Fitting a minibinder to a bacterial nucleotidyl transferase domain

This site on a bacterial polymerase nucleotidyl transferase domain-containing protein posed a mixed chemical problem. It combined a cluster of aspartates, a polar loop and a hydrophobic patch flanked by charges, so a binder had to cover nonpolar surface without stranding polar groups away from water.

Target sequence: MIRRILATHLPDAEVIAYGSRVTGTAHQGSDLDLVARNRQNPLLPAGNLGAVREAFSESNLPILVDIQDWSRIPDSFREEIERTGVVVFP

Starting minibinder, 87 residues: MRLRVRAEYEGREFTVDVFVERADPDEIYVVFLLVPASPEADRATRHLREQAYRAELEGLAPLFRDPEEYVRYLFERAGVRGEIIEQ

Modelled complex:
């Protein structure tokens, strides 16, 4: 379901997971933390994240999914994602 | 910049790395990273993200002179106690 929502609303972006679910410190109910990055130009918007968040809230997902736009995050966090992030939607 | 915050929420202590940067007079970008995760820390982070979202929608960035002031505001509004222990 998450992949379908991402493919529908963010066809031009890759999506990268970070946080506890990629570092191995997650618990059963941990949030899924995502960042979307425009494939053609990472400094351009990845897409309509509002539509993505609305789709997440309208679905019966068992966990909370947070998604950020690579073009609107601090450079210091981009460095963190480069080190520890895992691409989950190429 | 990266700020390390020793936080407390619902009786539990945890660490939050806060990545914050003013992009321009009208925008401050912020991301919260938990170390480590717990149910209390997850709930606190959701409140912090909600307040950051609200501040963005309300156009509050110009009210803050520096990113640290913005972060302190977010913690206060979220009801999460926090002490910056690293800059």
């Amino acid at each position: 379901m998450i992949r379908r929502i991402l493919a529908t609303h963010l066809p031009d972006a890759e999506v990268i997971a970070y946080g506890s679910r990629v570092t191995g410190t997650a618990h059963q109910g941990s949030d899924l933390d995502l960042v979307a990055r425009n494939r053609q130009n990472p400094l351009l918007p990845a897409g309509n994240l509002g539509a993505v968040r609305e789709a997440f809230s309208e679905s019966n997902l068992p966990i909370l999914v947070d998604i950020q736009d690579w073009s609107r995050i601090p450079d210091s966090f981009r460095e963190e994602i480069e080190r520890t992030g895992v691409v989950v939607f190429p | 910049m990266r700020l390390r915050v020793r936080a407390e929420y619902e009786g539990r202590e945890f660490t939050v790395d806060v990545f914050v940067e003013r992009a321009d007079p009208d925008e401050i970008y912020v991301v919260f990273l938990l170390v480590p995760a717990s149910p209390e820390a997850d709930r606190a982070t959701r409140h912090l993200r909600e307040q950051a979202y609200r501040a963005e929608l309300e156009g509050l960035a110009p009210l803050f002179r520096d990113p640290e002031e913005y972060v302190r505001y977010l913690f206060e509004r979220a009801g999460v106690r926090g002490e910056i222990i690293e800059q």

The binder's second and third strands covered the target's Ile73, Pro74 and Phe77, while its first helix faced the target's Asp31, Asp33 and Asp66. Nothing here was measured; every structure and outcome was predicted. Each mutant was made from the best design so far, called the parent. Substituted residues belong to the binder, and their contact partners to the target.

1. The first mutant had glutamine in place of Arg46, a helix residue that formed a salt bridge with target Asp31 and rested against Leu64. Predicted binding stayed about level. Glutamine hydrogen-bonded to Asp31 and still met Leu64, suggesting that a neutral polar partner sufficed. The parent was retained.

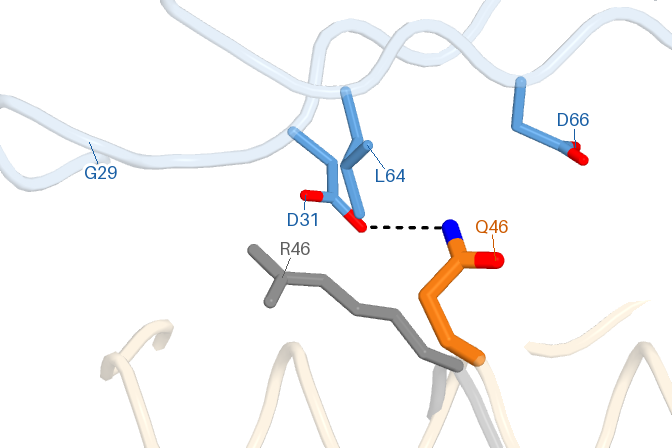
Glutamine (orange) in place of Arg46 (gray), with target Gly29, Asp31, Leu64 and Asp66 (blue). These views use one predicted model apiece and draw its polar contacts as dashes; the text follows the consensus of the predictions, so the two can differ.

2. Tryptophan in place of Tyr29 came with phenylalanine in place of Pro39. The strand tyrosine had covered target Arg72, Ile73 and Pro74, and the helix proline had met His27. Predicted affinity decreased sharply. No reliable binding arrangement emerged; either larger ring might have crowded the interface.

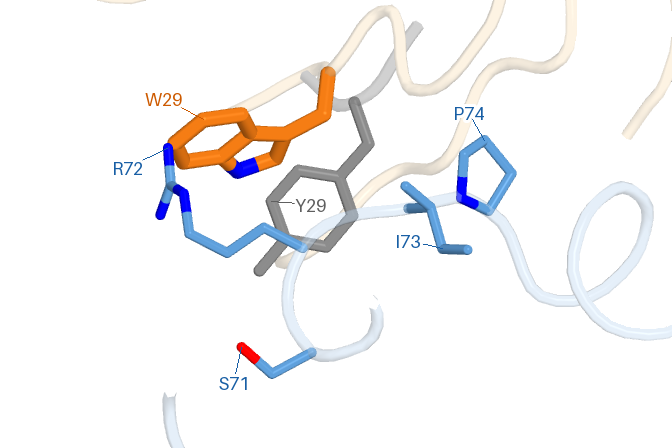
Tryptophan in place of Tyr29, overlaid on the parent's pose, with target Arg72, Ile73 and Pro74.

3. This mutant had tryptophan in place of Phe19 and glutamine in place of Asp42. The strand phenylalanine had contacted target Pro74, Ser76, Phe77 and Glu80, while the helix aspartate had hydrogen-bonded to His27 near the like-charged Asp31. In silico, affinity declined steeply relative to the parent. The binder could not be placed with confidence, and neither substitution could be blamed alone.

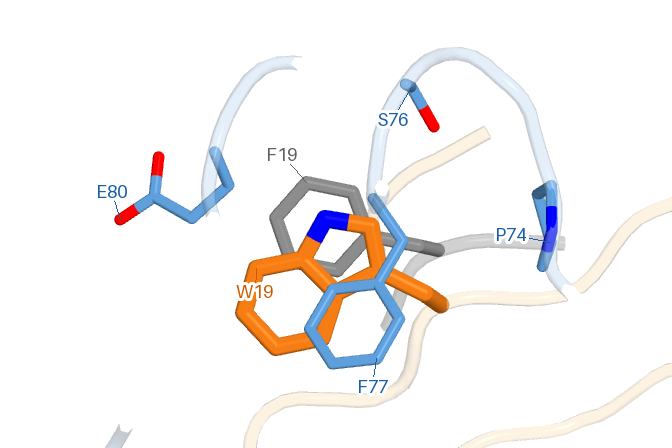
Tryptophan in place of Phe19, with target Pro74, Ser76, Phe77 and Glu80.

4. Tyrosine in place of Ser38, a loop residue that grazed target His27, accompanied glutamine in place of Arg46, the partner of Asp31 and Leu64. This mutant's modelled binding was far weaker than the parent's. Its placement was uncertain, but because the glutamine alone had been tolerated, the bulky tyrosine was the likelier cause.

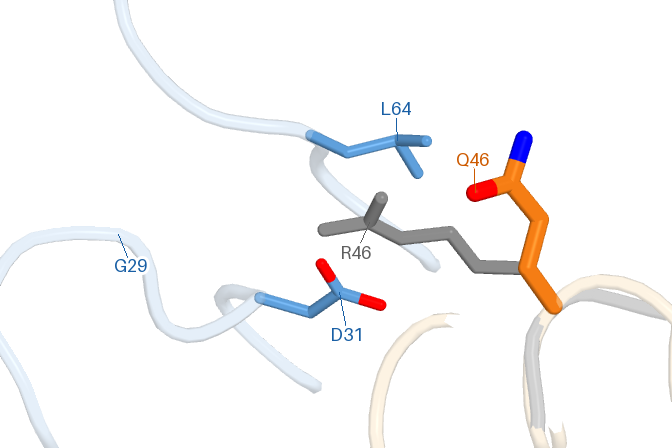
Glutamine in place of Arg46, overlaid on the parent's pose, with target Gly29, Asp31 and Leu64.

5. Next came arginine in place of Thr45, a helix residue with no lasting target contact. Predicted binding went up, and this mutant became the parent. Arg45 formed salt bridges with target Asp31 and Asp33. A longer polar side chain probably suited this acidic cluster, whether through reach or charge.

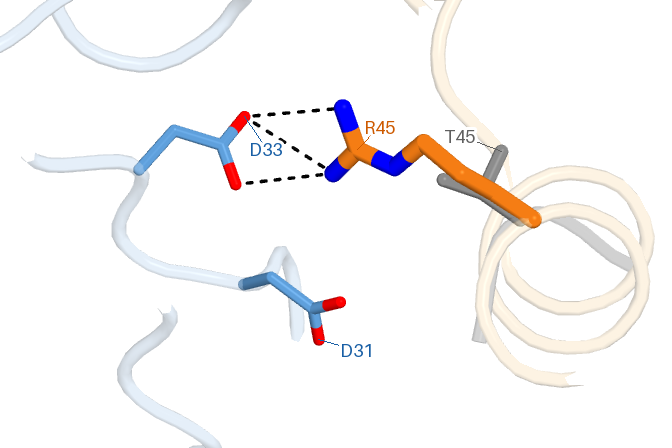
Arginine in place of Thr45, with target Asp31 and Asp33.

6. Tyrosine in place of Met1 was paired with isoleucine in place of Ala37. The first-strand methionine had brushed target Ser76, and the loop alanine had skimmed Ser20, Thr25, His27 and Ser30. Computed affinity decreased greatly. No dependable complex formed in the model; perhaps branched isoleucine fitted poorly against the polar loop.

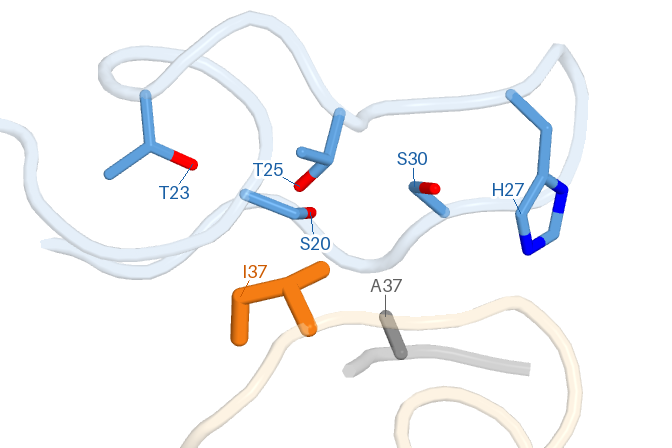
Isoleucine in place of Ala37, with target Ser20, Thr25, His27 and Ser30.

7. This mutant carried methionine in place of Tyr29, which lay against target Arg72, Ile73 and Pro74, and threonine in place of Ser38, which grazed His27. In silico, affinity improved over the parent, and both substitutions were kept. The contacts were unchanged and did not explain the gain, though flexible methionine may have fitted the patch better than a ring.

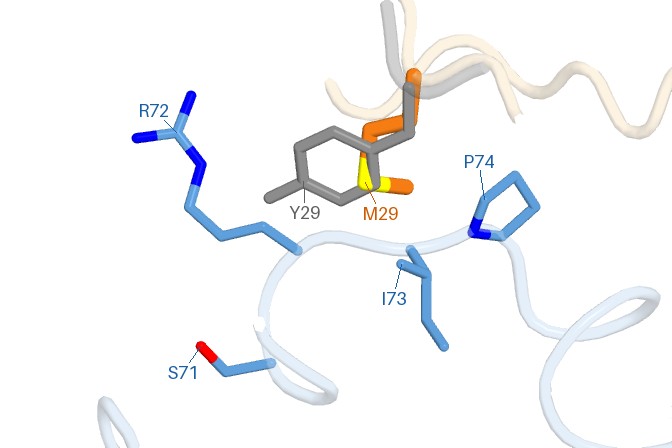
Methionine in place of Tyr29, with target Arg72, Ile73 and Pro74.

8. Isoleucine in place of Val5, in the first strand, joined leucine in place of Val35 and histidine in place of Pro36, in the loop. Neither valine had a persistent contact, and the proline only brushed target Thr25. Modelled binding was stronger than the parent's, and all three were carried forward. His36 rested against Thr25, and the backbones of binder Leu35 and Ala37 hydrogen-bonded to it, while Ile5 made no steady contact. The loop had probably settled closer, though no single substitution could be credited.

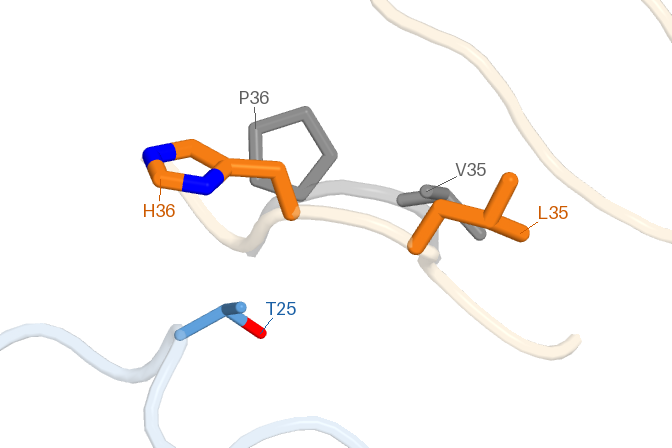
Histidine in place of Pro36 and leucine in place of Val35, with target Thr25.

9. Glutamine went in place of Arg49, whose side chain had reached from the helix to form salt bridges with target Asp31, Asp33 and Asp66. Predicted binding went down. Glutamine only grazed Asp66, so lost charge pairing was the likely reason.

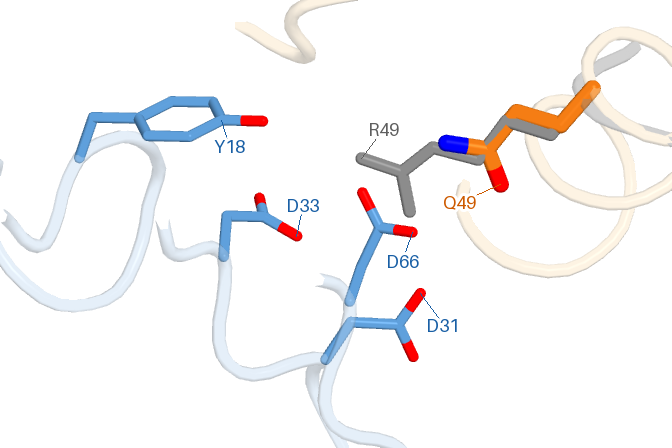
Glutamine in place of Arg49, with target Tyr18, Asp31, Asp33 and Asp66.

10. This mutant had histidine in place of Ala37, whose backbone had hydrogen-bonded to that of target Thr25. Expected affinity decreased. Histidine leaned on Ser20 instead, and binder Leu35 and His36 also lost their hold on Thr25. The larger side chain had probably displaced the loop.

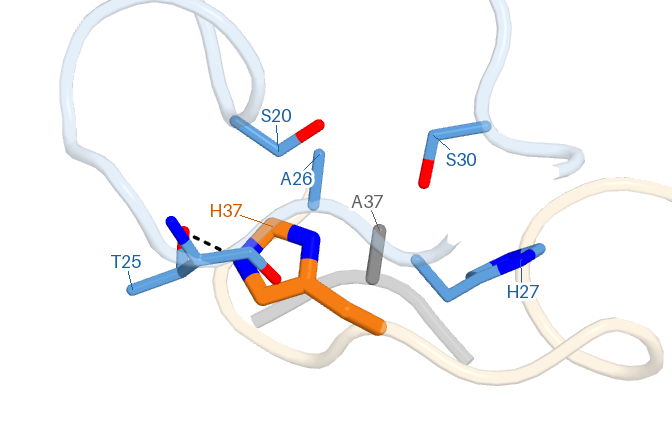
Histidine in place of Ala37, with target Ser20, Thr25, His27 and Ser30.

11. Glutamine was tried in place of Arg45, the helix partner of target Asp31 and Asp33. In silico, affinity was on par with the parent, which was retained. Glutamine made only glancing contact with those aspartates, implying that salt bridges alone did not explain the earlier gain over threonine.

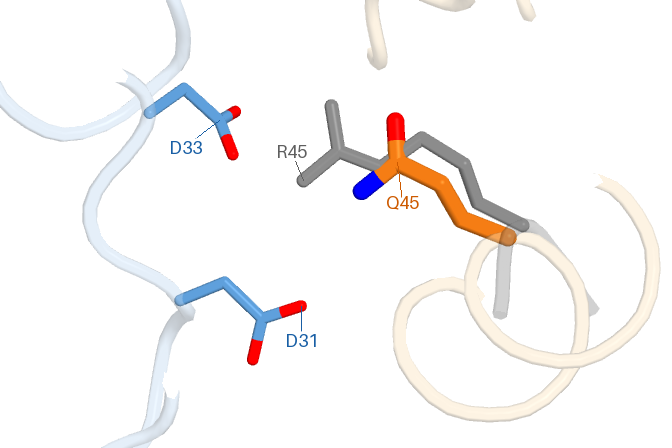
Glutamine in place of Arg45, with target Asp31 and Asp33.

12. The strands received phenylalanine in place of Met1, leucine in place of Phe19 and glutamate in place of Leu33. Met1 had brushed target Ser76, Phe19 had covered the patch around Phe77, and Leu33 had met Tyr18 and Glu80. Modelled binding was far weaker than the parent's. Phe1 found no steady partner, Leu19 kept only Phe77, and Glu33 met Phe77 near the like-charged Glu80. The loop released Thr25, although binder Tyr53 gained contacts with target Arg53 and Asp66. Reduced packing and charge repulsion plausibly both contributed.

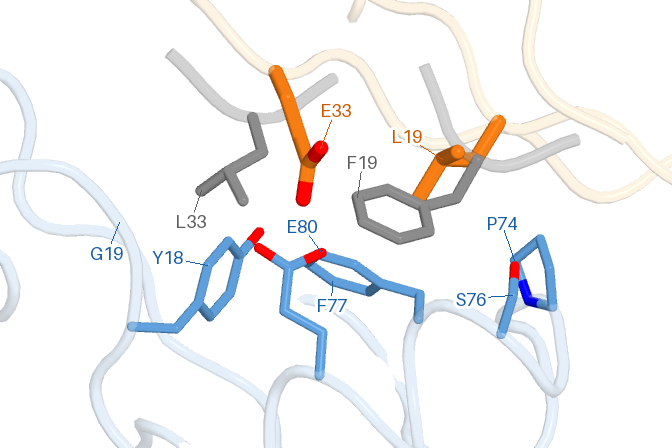
Leucine in place of Phe19 and glutamate in place of Leu33, with target Tyr18, Pro74, Phe77 and Glu80.

13. This mutant combined serine in place of Glu21, leucine in place of Glu27 and lysine in place of Arg45. On the strands, Glu21 had touched target Pro74 and hydrogen-bonded to the Asp75 backbone, and Glu27 had paired with Arg72; Arg45 had bridged Asp31 and Asp33. Predicted binding went down sharply. Ser21 and Leu27 scarcely reached Pro74 and Arg72, respectively, and Lys45 kept only Asp33. These losses may have added up.

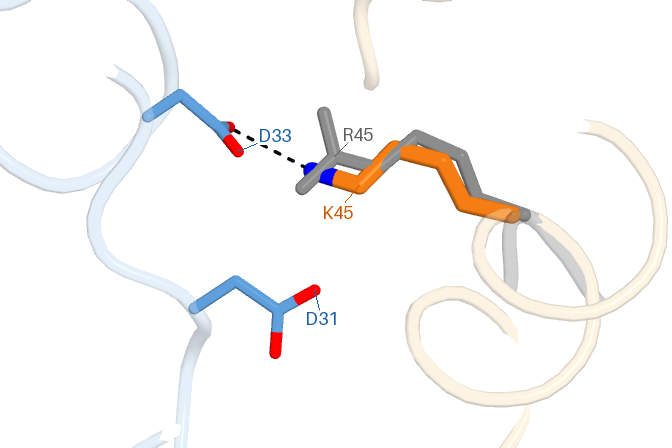
Lysine in place of Arg45, with target Asp31 and Asp33.

14. Lysine in place of Arg2 came with arginine in place of Glu21 and methionine in place of Leu35. Arg2, in the first strand, had grazed target Ser76, Glu21 had engaged Pro74 and Asp75, and the Leu35 backbone had bonded to Thr25. Computed affinity decreased greatly. Lys2 and Met35 preserved the old contacts, while Arg21 kept Pro74 but lost the hydrogen bond to the Asp75 backbone. That loss may have outweighed any relief from repulsion.

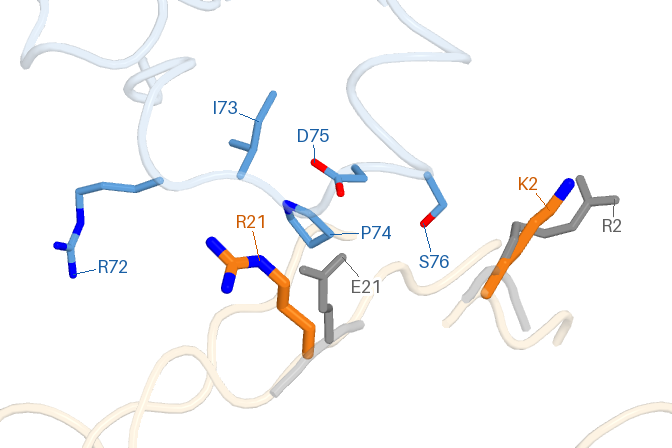
Arginine in place of Glu21 and lysine in place of Arg2, with target Pro74, Asp75 and Ser76.

15. Threonine went in place of Arg49, the helix partner of target Asp31, Asp33 and Asp66. In silico, affinity declined steeply relative to the parent. Threonine held no lasting contact. Neutral like glutamine but shorter, it presumably left the acidic cluster even less well served.

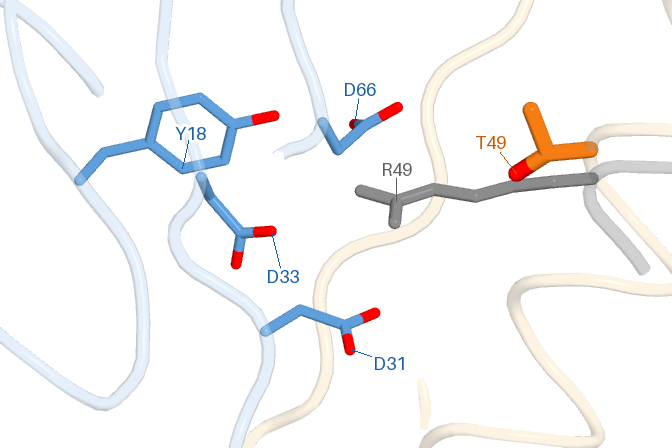
Threonine in place of Arg49, with target Tyr18, Asp31, Asp33 and Asp66.

16. Glutamine in place of Glu21, which engaged target Pro74 and Asp75, accompanied phenylalanine in place of Leu33, which met Tyr18 and Glu80. Modelled binding was weaker than the parent's. Gln21 kept its contacts and added a hydrogen bond to Asp75, whereas Phe33 exchanged Glu80 for Gly19, and binder Ala37 lost its bond to Thr25. The ring may have shifted the binder, but it was not tested alone.

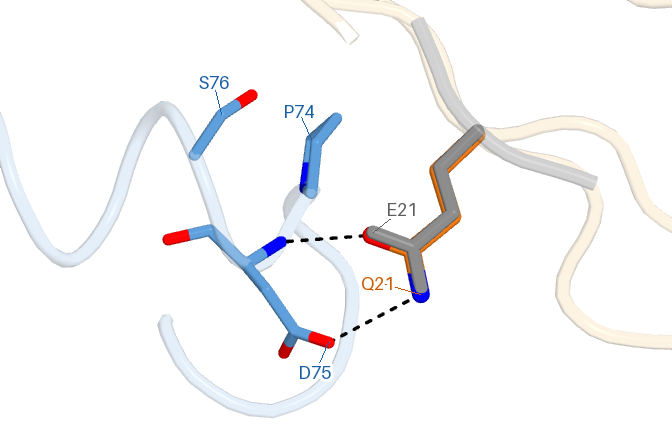
Glutamine in place of Glu21, with target Pro74, Asp75 and Ser76.

17. This mutant had arginine in place of Glu27, the salt-bridge partner of target Arg72, and serine in place of Ala37, whose backbone bonded to Thr25. Predicted binding went up, and both substitutions were kept. Ser37 preserved the backbone bond and added a hydrogen bond to Ser30, while Arg27 lay against Arg72 despite their like charges. Arginines can stack, and small, polar serine plausibly suited the loop, but their contributions could not be separated.

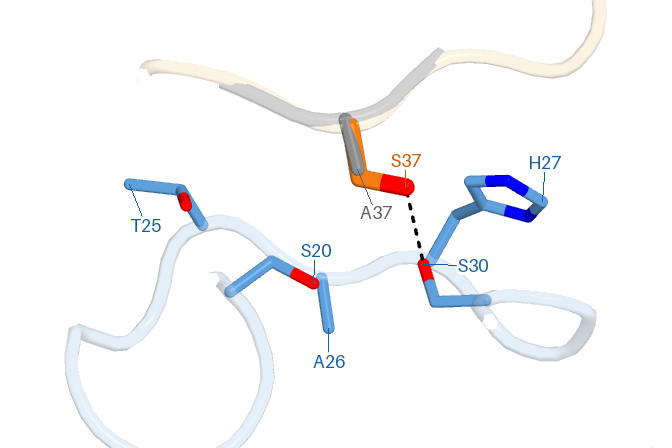
Serine in place of Ala37, with target Ser20, Thr25, His27 and Ser30.

That last mutant was the best design overall, with a confidently modelled interface and far better predicted binding than the start. It carried Ile5, Arg27, Met29, Leu35, His36, Ser37, Thr38 and Arg45.

Final sequence: MRLRIRAEYEGREFTVDVFVERADPDRIMVVFLLLHSTPEADRARRHLREQAYRAELEGLAPLFRDPEEYVRYLFERAGVRGEIIEQ

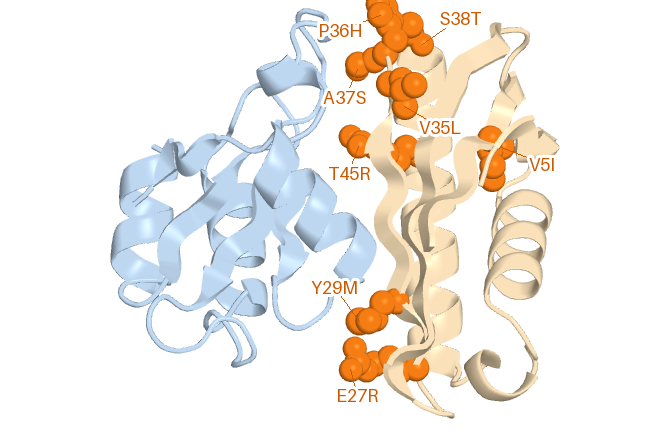
The final complex, with the target pale blue, the binder pale orange and side chains that differ from the start as orange spheres.

Over the target's hydrophobic patch, the predictions favored nonpolar strand residues: Phe19, Met29, Val31 and Leu33. Beside them, they favored a side chain at binder position 21 able to hydrogen-bond to the target's Asp75 backbone. At the acidic cluster, binder Arg49 was the clearest requirement, whereas positions 45 and 46 each accepted arginine or glutamine. Along the polar loop, the predictions favored binder residues 35 to 37 lying against target Thr25, with a small side chain such as serine at 37.

They disfavored neutral replacements for Arg49 and bulk at binder position 37. On the weaker evidence of combined substitutions, they also disfavored tryptophan at 19 or 29, leucine at 19, serine or arginine at 21, glutamate or phenylalanine at 33, and large rings at 38 or 39.